A minibinder against a gammaproteobacterial acyltransferase

The site on this acyltransferase from Gammaproteobacteria poses a mixed chemical problem. Built mostly from loops, it sets a tryptophan and aliphatic side chains beside arginines and glycine-rich backbone, so a binder must cover nonpolar surface while accommodating charges and hydrogen-bonding groups.

Target sequence: MRKFSYFGEGADFRLGAYAIETSRISLGKNVVIRPGTMLFASPQSDLSIQISIEENAMLGSGVHIYVSNHAFNDVTRPIIQQGHQDVKPVCIGKGAWIGANAIILPGVSIGENSVVGAGSVVTRSIPPRVVACGNPAKIVKRLDDEAC

Starting binder, 94 residues: GRRFQRMVRELVRTREFRRLFRLFSPAQRREARRLVRRLLNNPNATNFRALELLDDLYLMAAAAGNPAAMRAAVEVFVAFVSRFGKEPGFFENH

Computed backbone of the complex, before any changes:
Amino acid sequence: MRKFSYFGEGADFRLGAYAIETSRISLGKNVVIRPGTMLFASPQSDLSIQISIEENAMLGSGVHIYVSNHAFNDVTRPIIQQGHQDVKPVCIGKGAWIGANAIILPGVSIGENSVVGAGSVVTRSIPPRVVACGNPAKIVKRLDDEAC
Amino acid sequence: GRRFQRMVRELVRTREFRRLFRLFSPAQRREARRLVRRLLNNPNATNFRALELLDDLYLMAAAAGNPAAMRAAVEVFVAFVSRFGKEPGFFENH
């Protein structure tokens, strides 16, 4: 049933979570995907991995991840009439925590051990070890100030 | 573990949590107390259980269509991570 490119040991894709084009999605060790979360990889690209959820990352309920800017909302149109779309991969870094109902837009990387607040819309990559919230998401707290 | 349960006990005493709690209906307060108690009574609870609690609190606020409670739930989330996100192993699931 779940034919992910990688499905790590201890990963938990909860009942009620959904994913398409799962062969282009990698779930690392001990990843948790809560109900209502939807992972939207694309059939249109040479990229083998389009969504990577790295070890220990946790996605809250109702999170949406997109790799393409065009919404695929019209299921009545033949696939041949849909234009080619640049796929921009998404990476959810190790230990990252994505709050309920957050939306992750194409090309975004969430840094290791960073937190995205519930209801946020993430339009740009988030560095490691921060808390970001809002629409568009902005950094509201740094968890480690030991940068050089 | 016992360290994690201490974090949850600290969380429920925060101004952020108390603000959210005051914005809940009586029924929501009963459910929130139940969720917290279940977490505190589980000696094997891990940090992923805290995310589940925080998720459920936000979703309760969202289901009621209460924007103030939704904002307060996000503040609880931020406060929890801000206080404990520097702890060794906080972001590791076992």

The binder meets the site through helix 4, helix 5 and the loop that follows them. All structures are predicted, and every binding outcome is computed from them rather than measured. Each step makes one edit to the working design, the best variant so far.

Step 1. E52K reverses a charge on helix 4, where the binder's Glu52 forms salt bridges with target Arg14 and Arg34. With E52K in place, the target is predicted to be engaged worse than by the starting design. The lysine still lies against Arg34, so repulsion between like charges is the likely cost. Glu52 stays.

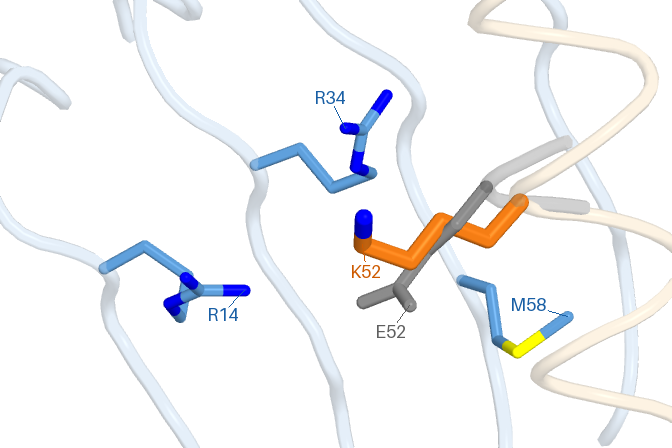
E52K, with the old side chain in gray, the new one in orange, and target Arg14, Arg34 and Met58 in blue. The close-ups each come from a single predicted structure, whose polar contacts are dashed; some don't hold up in repeat predictions, and the text doesn't count them.

Step 2. F91T replaces a loop phenylalanine that rests against target Gly95, Trp97, Asn113, Val115 and Leu143. Predicted binding suffers greatly. The variant cannot be placed on the target reliably, so its contacts are unknown, but a small, polar threonine probably cannot cover what the ring covers. Phe91 stays.

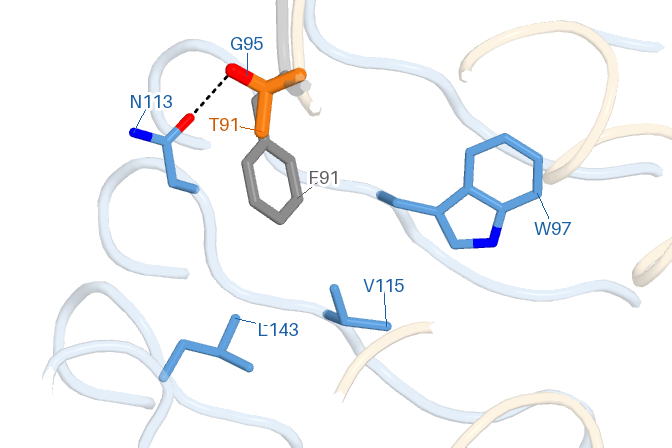
F91T, with target Gly95, Trp97, Asn113, Val115 and Leu143.

Step 3. A62H enlarges a helix 4 alanine that has no consistent contact with the target. The edit is expected to improve binding. The histidine only grazes target Asn101, while binder Lys86 shifts from target Leu143 to Asp144. These small changes do not explain the gain. His62 joins the working design.

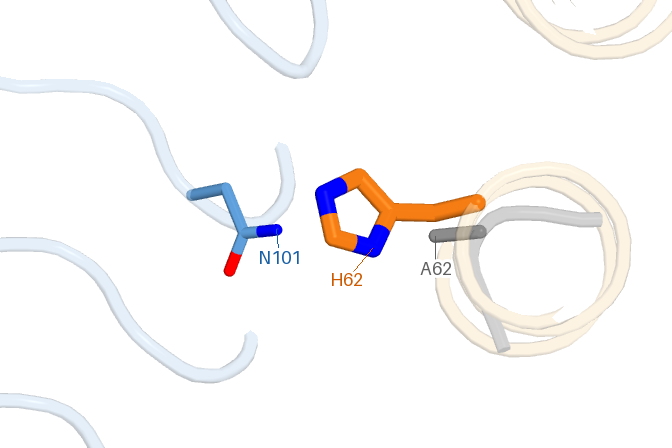
A62H, with target Asn101.

Step 4. E52S removes the carboxylate that pairs with target Arg14 and Arg34. If it is engineered into this binder, the target is predicted to find it an essentially unchanged partner. Serine hydrogen-bonds to Arg34. A neutral polar group apparently suffices, which suggests that lysine's penalty comes more from its positive charge than from the missing salt bridges. Glu52 is retained.

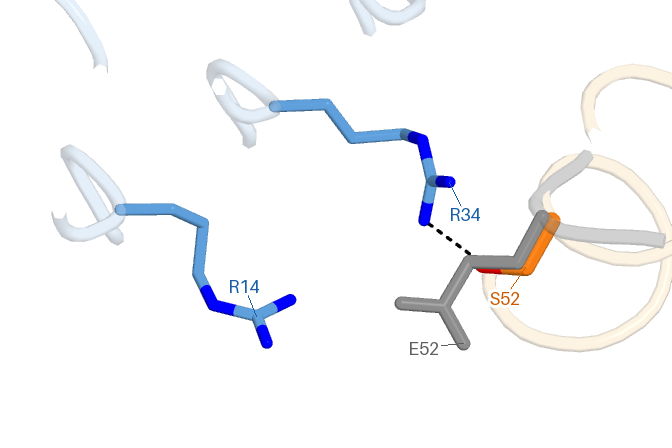
E52S, with target Arg14 and Arg34.

Step 5. F91Y adds a hydroxyl to the loop ring that lies against target Trp97 and its neighbors. For this variant, modelled binding deteriorates sharply. Tyrosine keeps target Gly95 and Asn113 but loses Trp97, Val115 and Leu143. The polar tip may be hard to bury there, displacing the ring from its nonpolar partners. The edit is dropped.

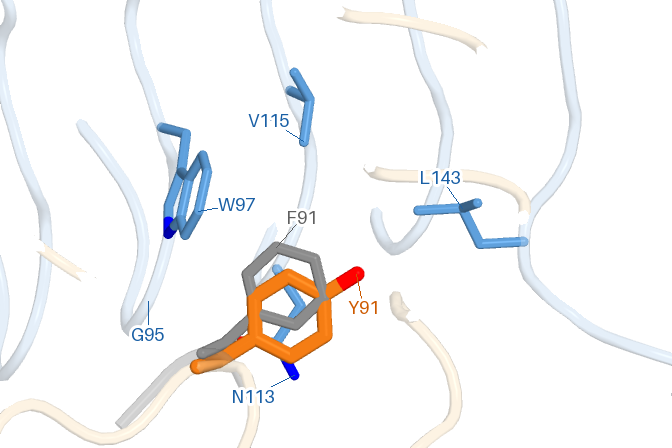
F91Y, with target Gly95, Trp97, Asn113, Val115 and Leu143.

Step 6. L51W puts an indole on helix 4 in place of a leucine touching target Met58 and Trp97. Our model suggests that it enhances recognition of the target. Tryptophan keeps both partners and extends to target Arg34, Leu59 and Gly60, so broader coverage plausibly accounts for the gain, although a few contacts elsewhere lapse. Trp51 is carried forward with His62.

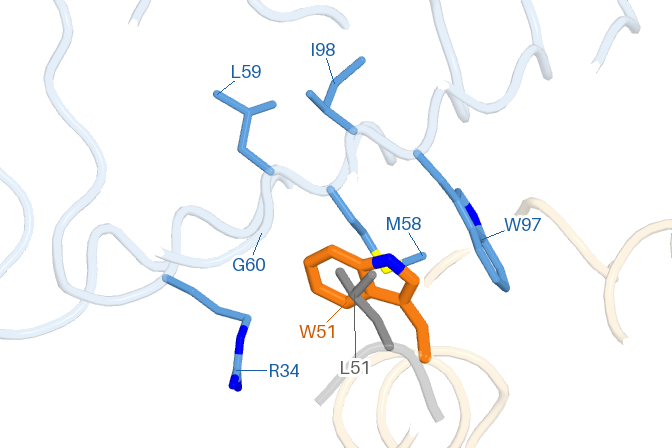
L51W, with target Arg34, Met58, Leu59, Gly60 and Trp97.

Step 7. K86Y changes a loop lysine that now only brushes target Arg129, Leu143 and the stretch from Asp145 to Ala147. With K86Y in place, the modelled target is engaged worse than by the working design. Tyrosine hydrogen-bonds to the backbone of target Arg142 and leans on Leu143 and Asp145. Losing a positive charge near the target's acidic tail may outweigh these additions. Lys86 stays.

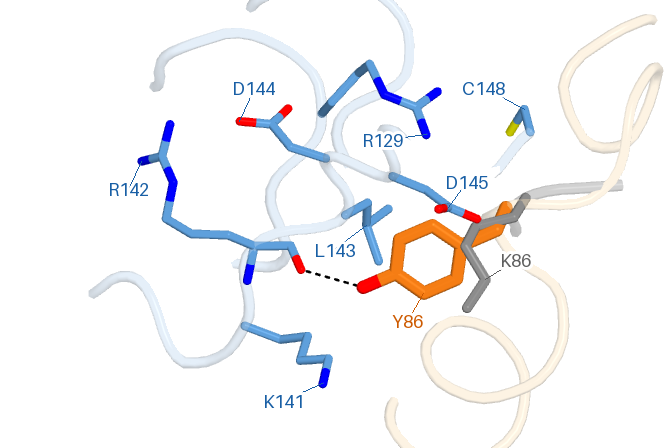
K86Y, with target Arg129, Arg142, Leu143, Asp144 and Asp145.

Step 8. G85A adds a methyl group to a loop glycine that scarcely reaches target Arg129. Computed binding is essentially unaffected. Alanine meets target Leu143, but binder Phe80 and Phe90 lose target Trp97, and binder Val74 loses target Ala118. Gains and losses may cancel, and Gly85 is retained.

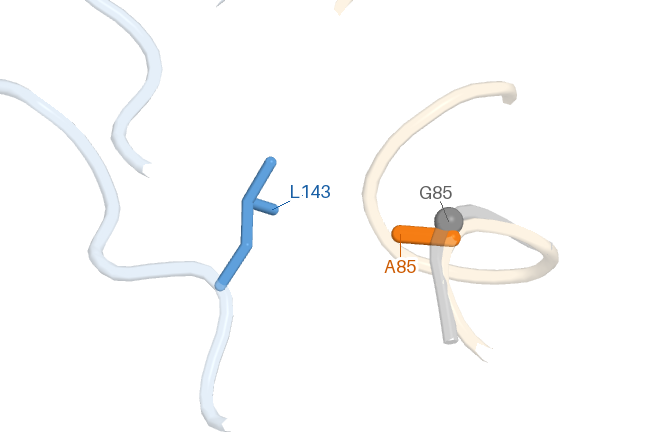
G85A, with target Leu143.

Step 9. L59V shortens the binder's Leu59, which sits on helix 4 against target Ala100. The edit is expected to weaken binding. Valine makes only glancing contact with target Ser61 and Ala100, probably because it lacks leucine's reach; it is also less favorable in a helix. The leucine stays.

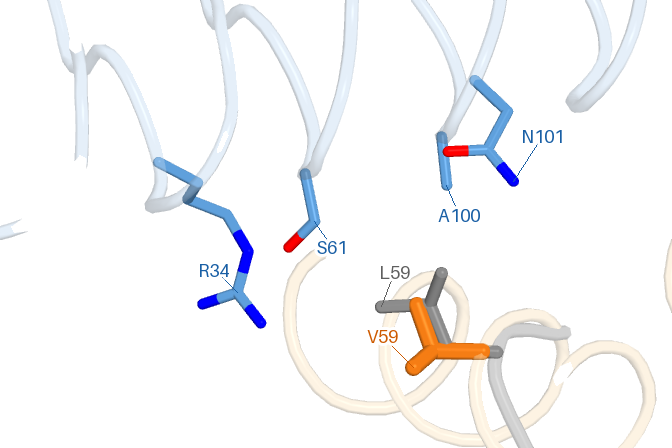
L59V, with target Arg34, Ser61, Ala100 and Asn101.

Step 10. F91Y returns, now alongside binder Trp51, with the phenylalanine still contacting target Gly95, Trp97, Asn113, Val115 and Leu143. The target is predicted to find this binder a far looser partner. Tyrosine hydrogen-bonds to the backbone of Asn113 and nestles against that residue alone. The new bond seems a poor exchange for the lost hydrophobic contact. Phe91 stays.

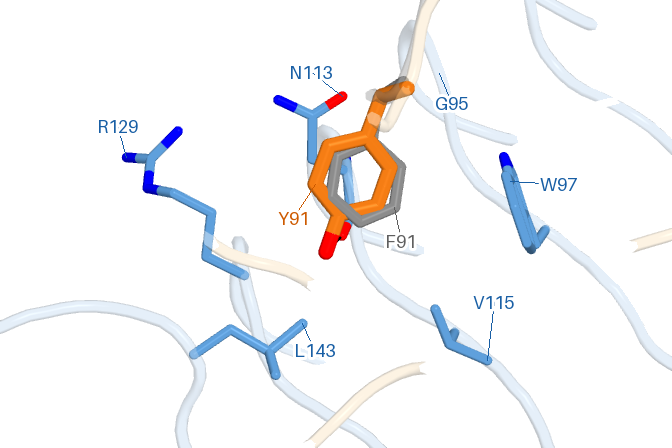
F91Y, with target Gly95, Trp97, Asn113, Val115, Arg129 and Leu143.

Step 11. W51I exchanges the indole spanning target Arg34, Met58, Leu59, Gly60 and Trp97 for a branched aliphatic group. For this variant, predicted binding deteriorates. Isoleucine reaches only Met58 and Trp97, as leucine does, consistent with wider coverage being useful in this background. Trp51 stays.

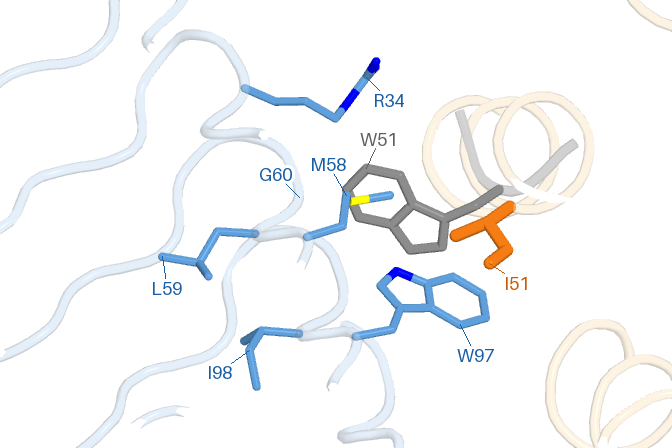
W51I, with target Arg34, Met58, Leu59, Gly60 and Trp97.

Step 12. V78F enlarges a helix 5 valine in faint contact with Val131 and Cys133, both strand residues of the target. Our model suggests that it severely hinders recognition. Phenylalanine presses on both and on target Gly117, but binder Val74, Val81 and Phe90 lose target Ala118, Val131 and Trp97, respectively. The ring may prop the helix away from the surface. Val78 stays.

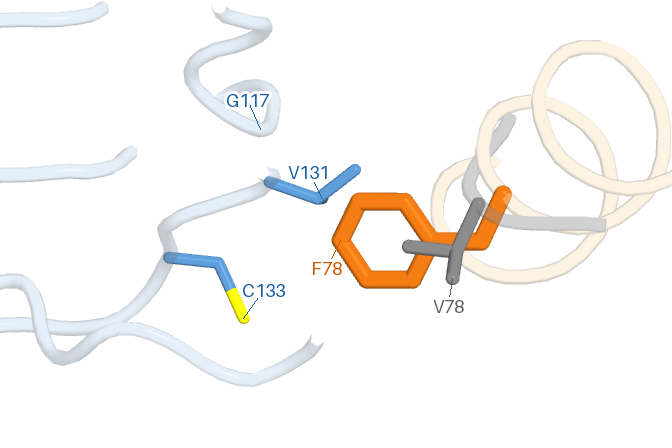
V78F, with target Gly117, Val131 and Cys133.

Step 13. F77Q substitutes an amide for a helix 5 ring lying on target Trp97, Val115 and Gly117. With F77Q in place, the target is predicted to be engaged better than by the working design. Glutamine gives up those contacts and hydrogen-bonds to the backbone of target Ala118. Binder Trp51 now lies on target Trp97, Gly99 and Val115. The amide likely satisfies a backbone group that a phenyl ring cannot, while the indole covers some of the vacated surface. Gln77 is carried forward.

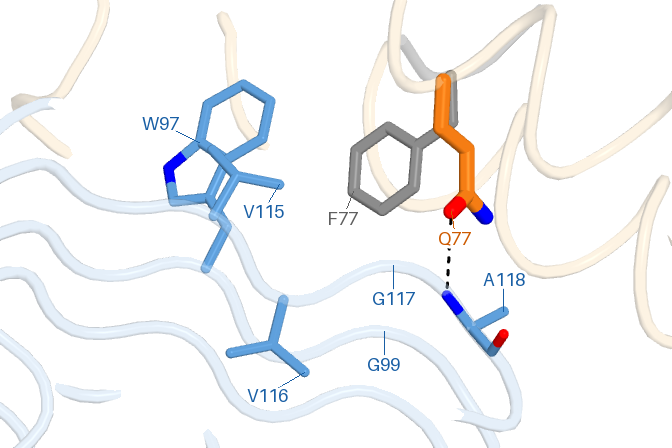
F77Q, with target Trp97, Gly99, Val115, Gly117 and Ala118.

Step 14. V78W replaces the helix 5 valine, which now rests on target Val140. Computed binding suffers heavily. Tryptophan contacts target Val131 and Val140, while binder Val74 loses target Cys133 and binder Ser82 loses target Lys141. Losses one helical turn to either side suggest that, as with phenylalanine, there is too little room. The edit is dropped.

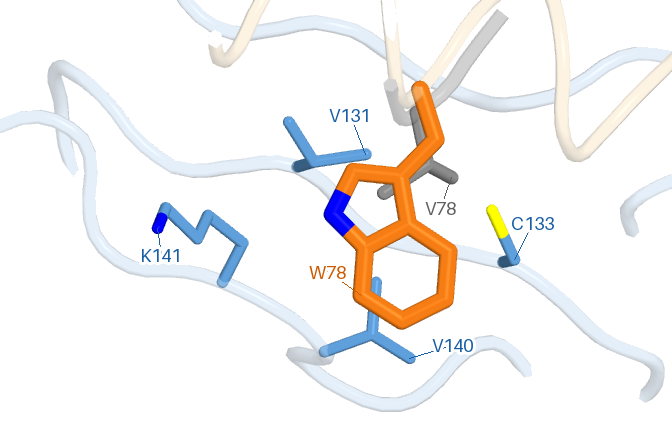
V78W, with target Val131, Cys133, Val140 and Lys141.

Step 15. W51V shrinks the side chain now covering target Trp97, Gly99 and Val115. The edit is expected to leave binding about as it is. Valine touches target Met58 and Trp97, binder Leu54 and Gln77 both gain contact with Trp97, and Gln77 hydrogen-bonds to the backbone of target Val116. Compensation by the glutamine, absent in step 11, may explain why a small residue is tolerated here, though valine and isoleucine are not compared directly. Trp51 is retained.

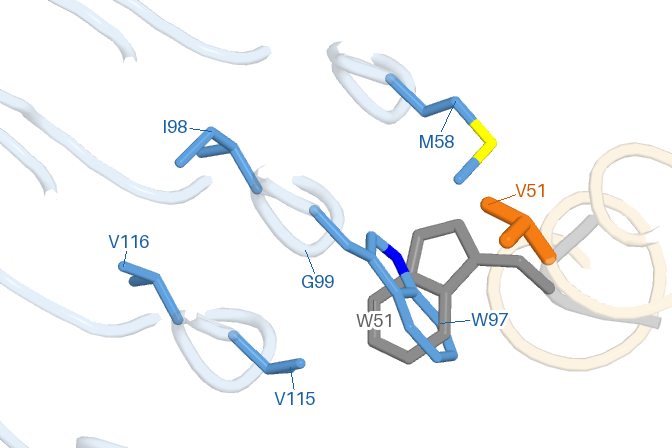
W51V, with target Met58, Trp97, Gly99, Val115 and Val116.

Step 16. F91I puts an aliphatic side chain where the loop phenylalanine meets target Gly95, Trp97, Asn113, Val115 and Leu143. If it is engineered in, the target is expected to find the binder a much looser partner. Isoleucine keeps only Asn113, and binder Asn93 loses its backbone hydrogen bond to target Asn56. Hydrophobicity alone seems insufficient without the ring's flat shape and reach. Phe91 stays.

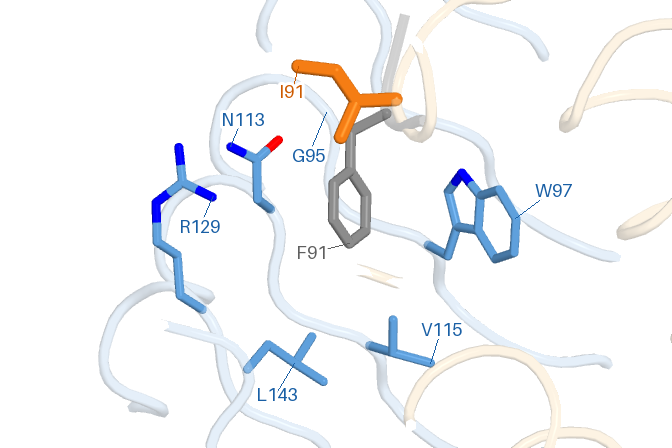
F91I, with target Gly95, Trp97, Asn113, Val115 and Leu143.

The best design overall is L51W/A62H/F77Q. Its interface is modelled with confidence, and it is predicted to bind far better than the starting design.

Final sequence: GRRFQRMVRELVRTREFRRLFRLFSPAQRREARRLVRRLLNNPNATNFRAWELLDDLYLMAHAAGNPAAMRAAVEVQVAFVSRFGKEPGFFENH

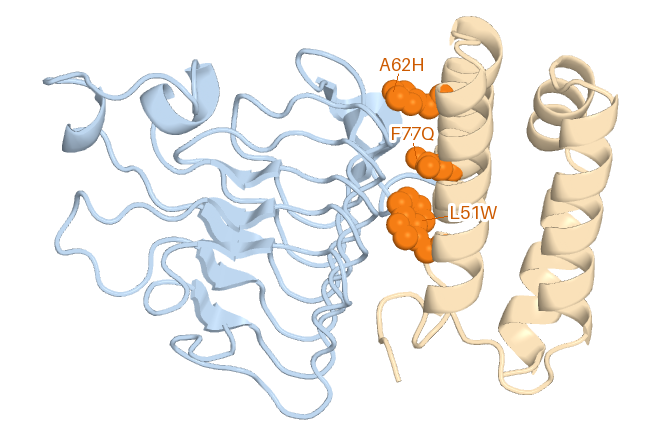
The whole final complex, with the target in pale blue, the binder in pale orange and the L51W/A62H/F77Q side chains as orange spheres.

The predictions favor a binder that covers the nonpolar patch around target Trp97, Val115 and Leu143 and offers polar partners to the backbone and arginines nearby. Binder position 91 is especially demanding: it calls for phenylalanine, with threonine, tyrosine and isoleucine all faring far worse. On helix 5, the predictions favor glutamine at 77, within reach of the target backbone, and a compact valine at 78, where aromatic bulk should be avoided.

On helix 4, tryptophan is favored at 51 while 77 is phenylalanine, although valine does about as well once 77 is glutamine. Leucine is preferred to valine at 59, and histidine to alanine at 62, the latter for unclear reasons. Position 52 accepts glutamate or serine, but lysine is disfavored beside the target's arginines. Binder Asp55 and Asp56 also pair with target Arg34, though no edit tests them. In the binder's loop, 85 tolerates alanine and 86 favors lysine over tyrosine. Throughout, a new contact is best weighed against the charge or neighboring contacts given up to make it.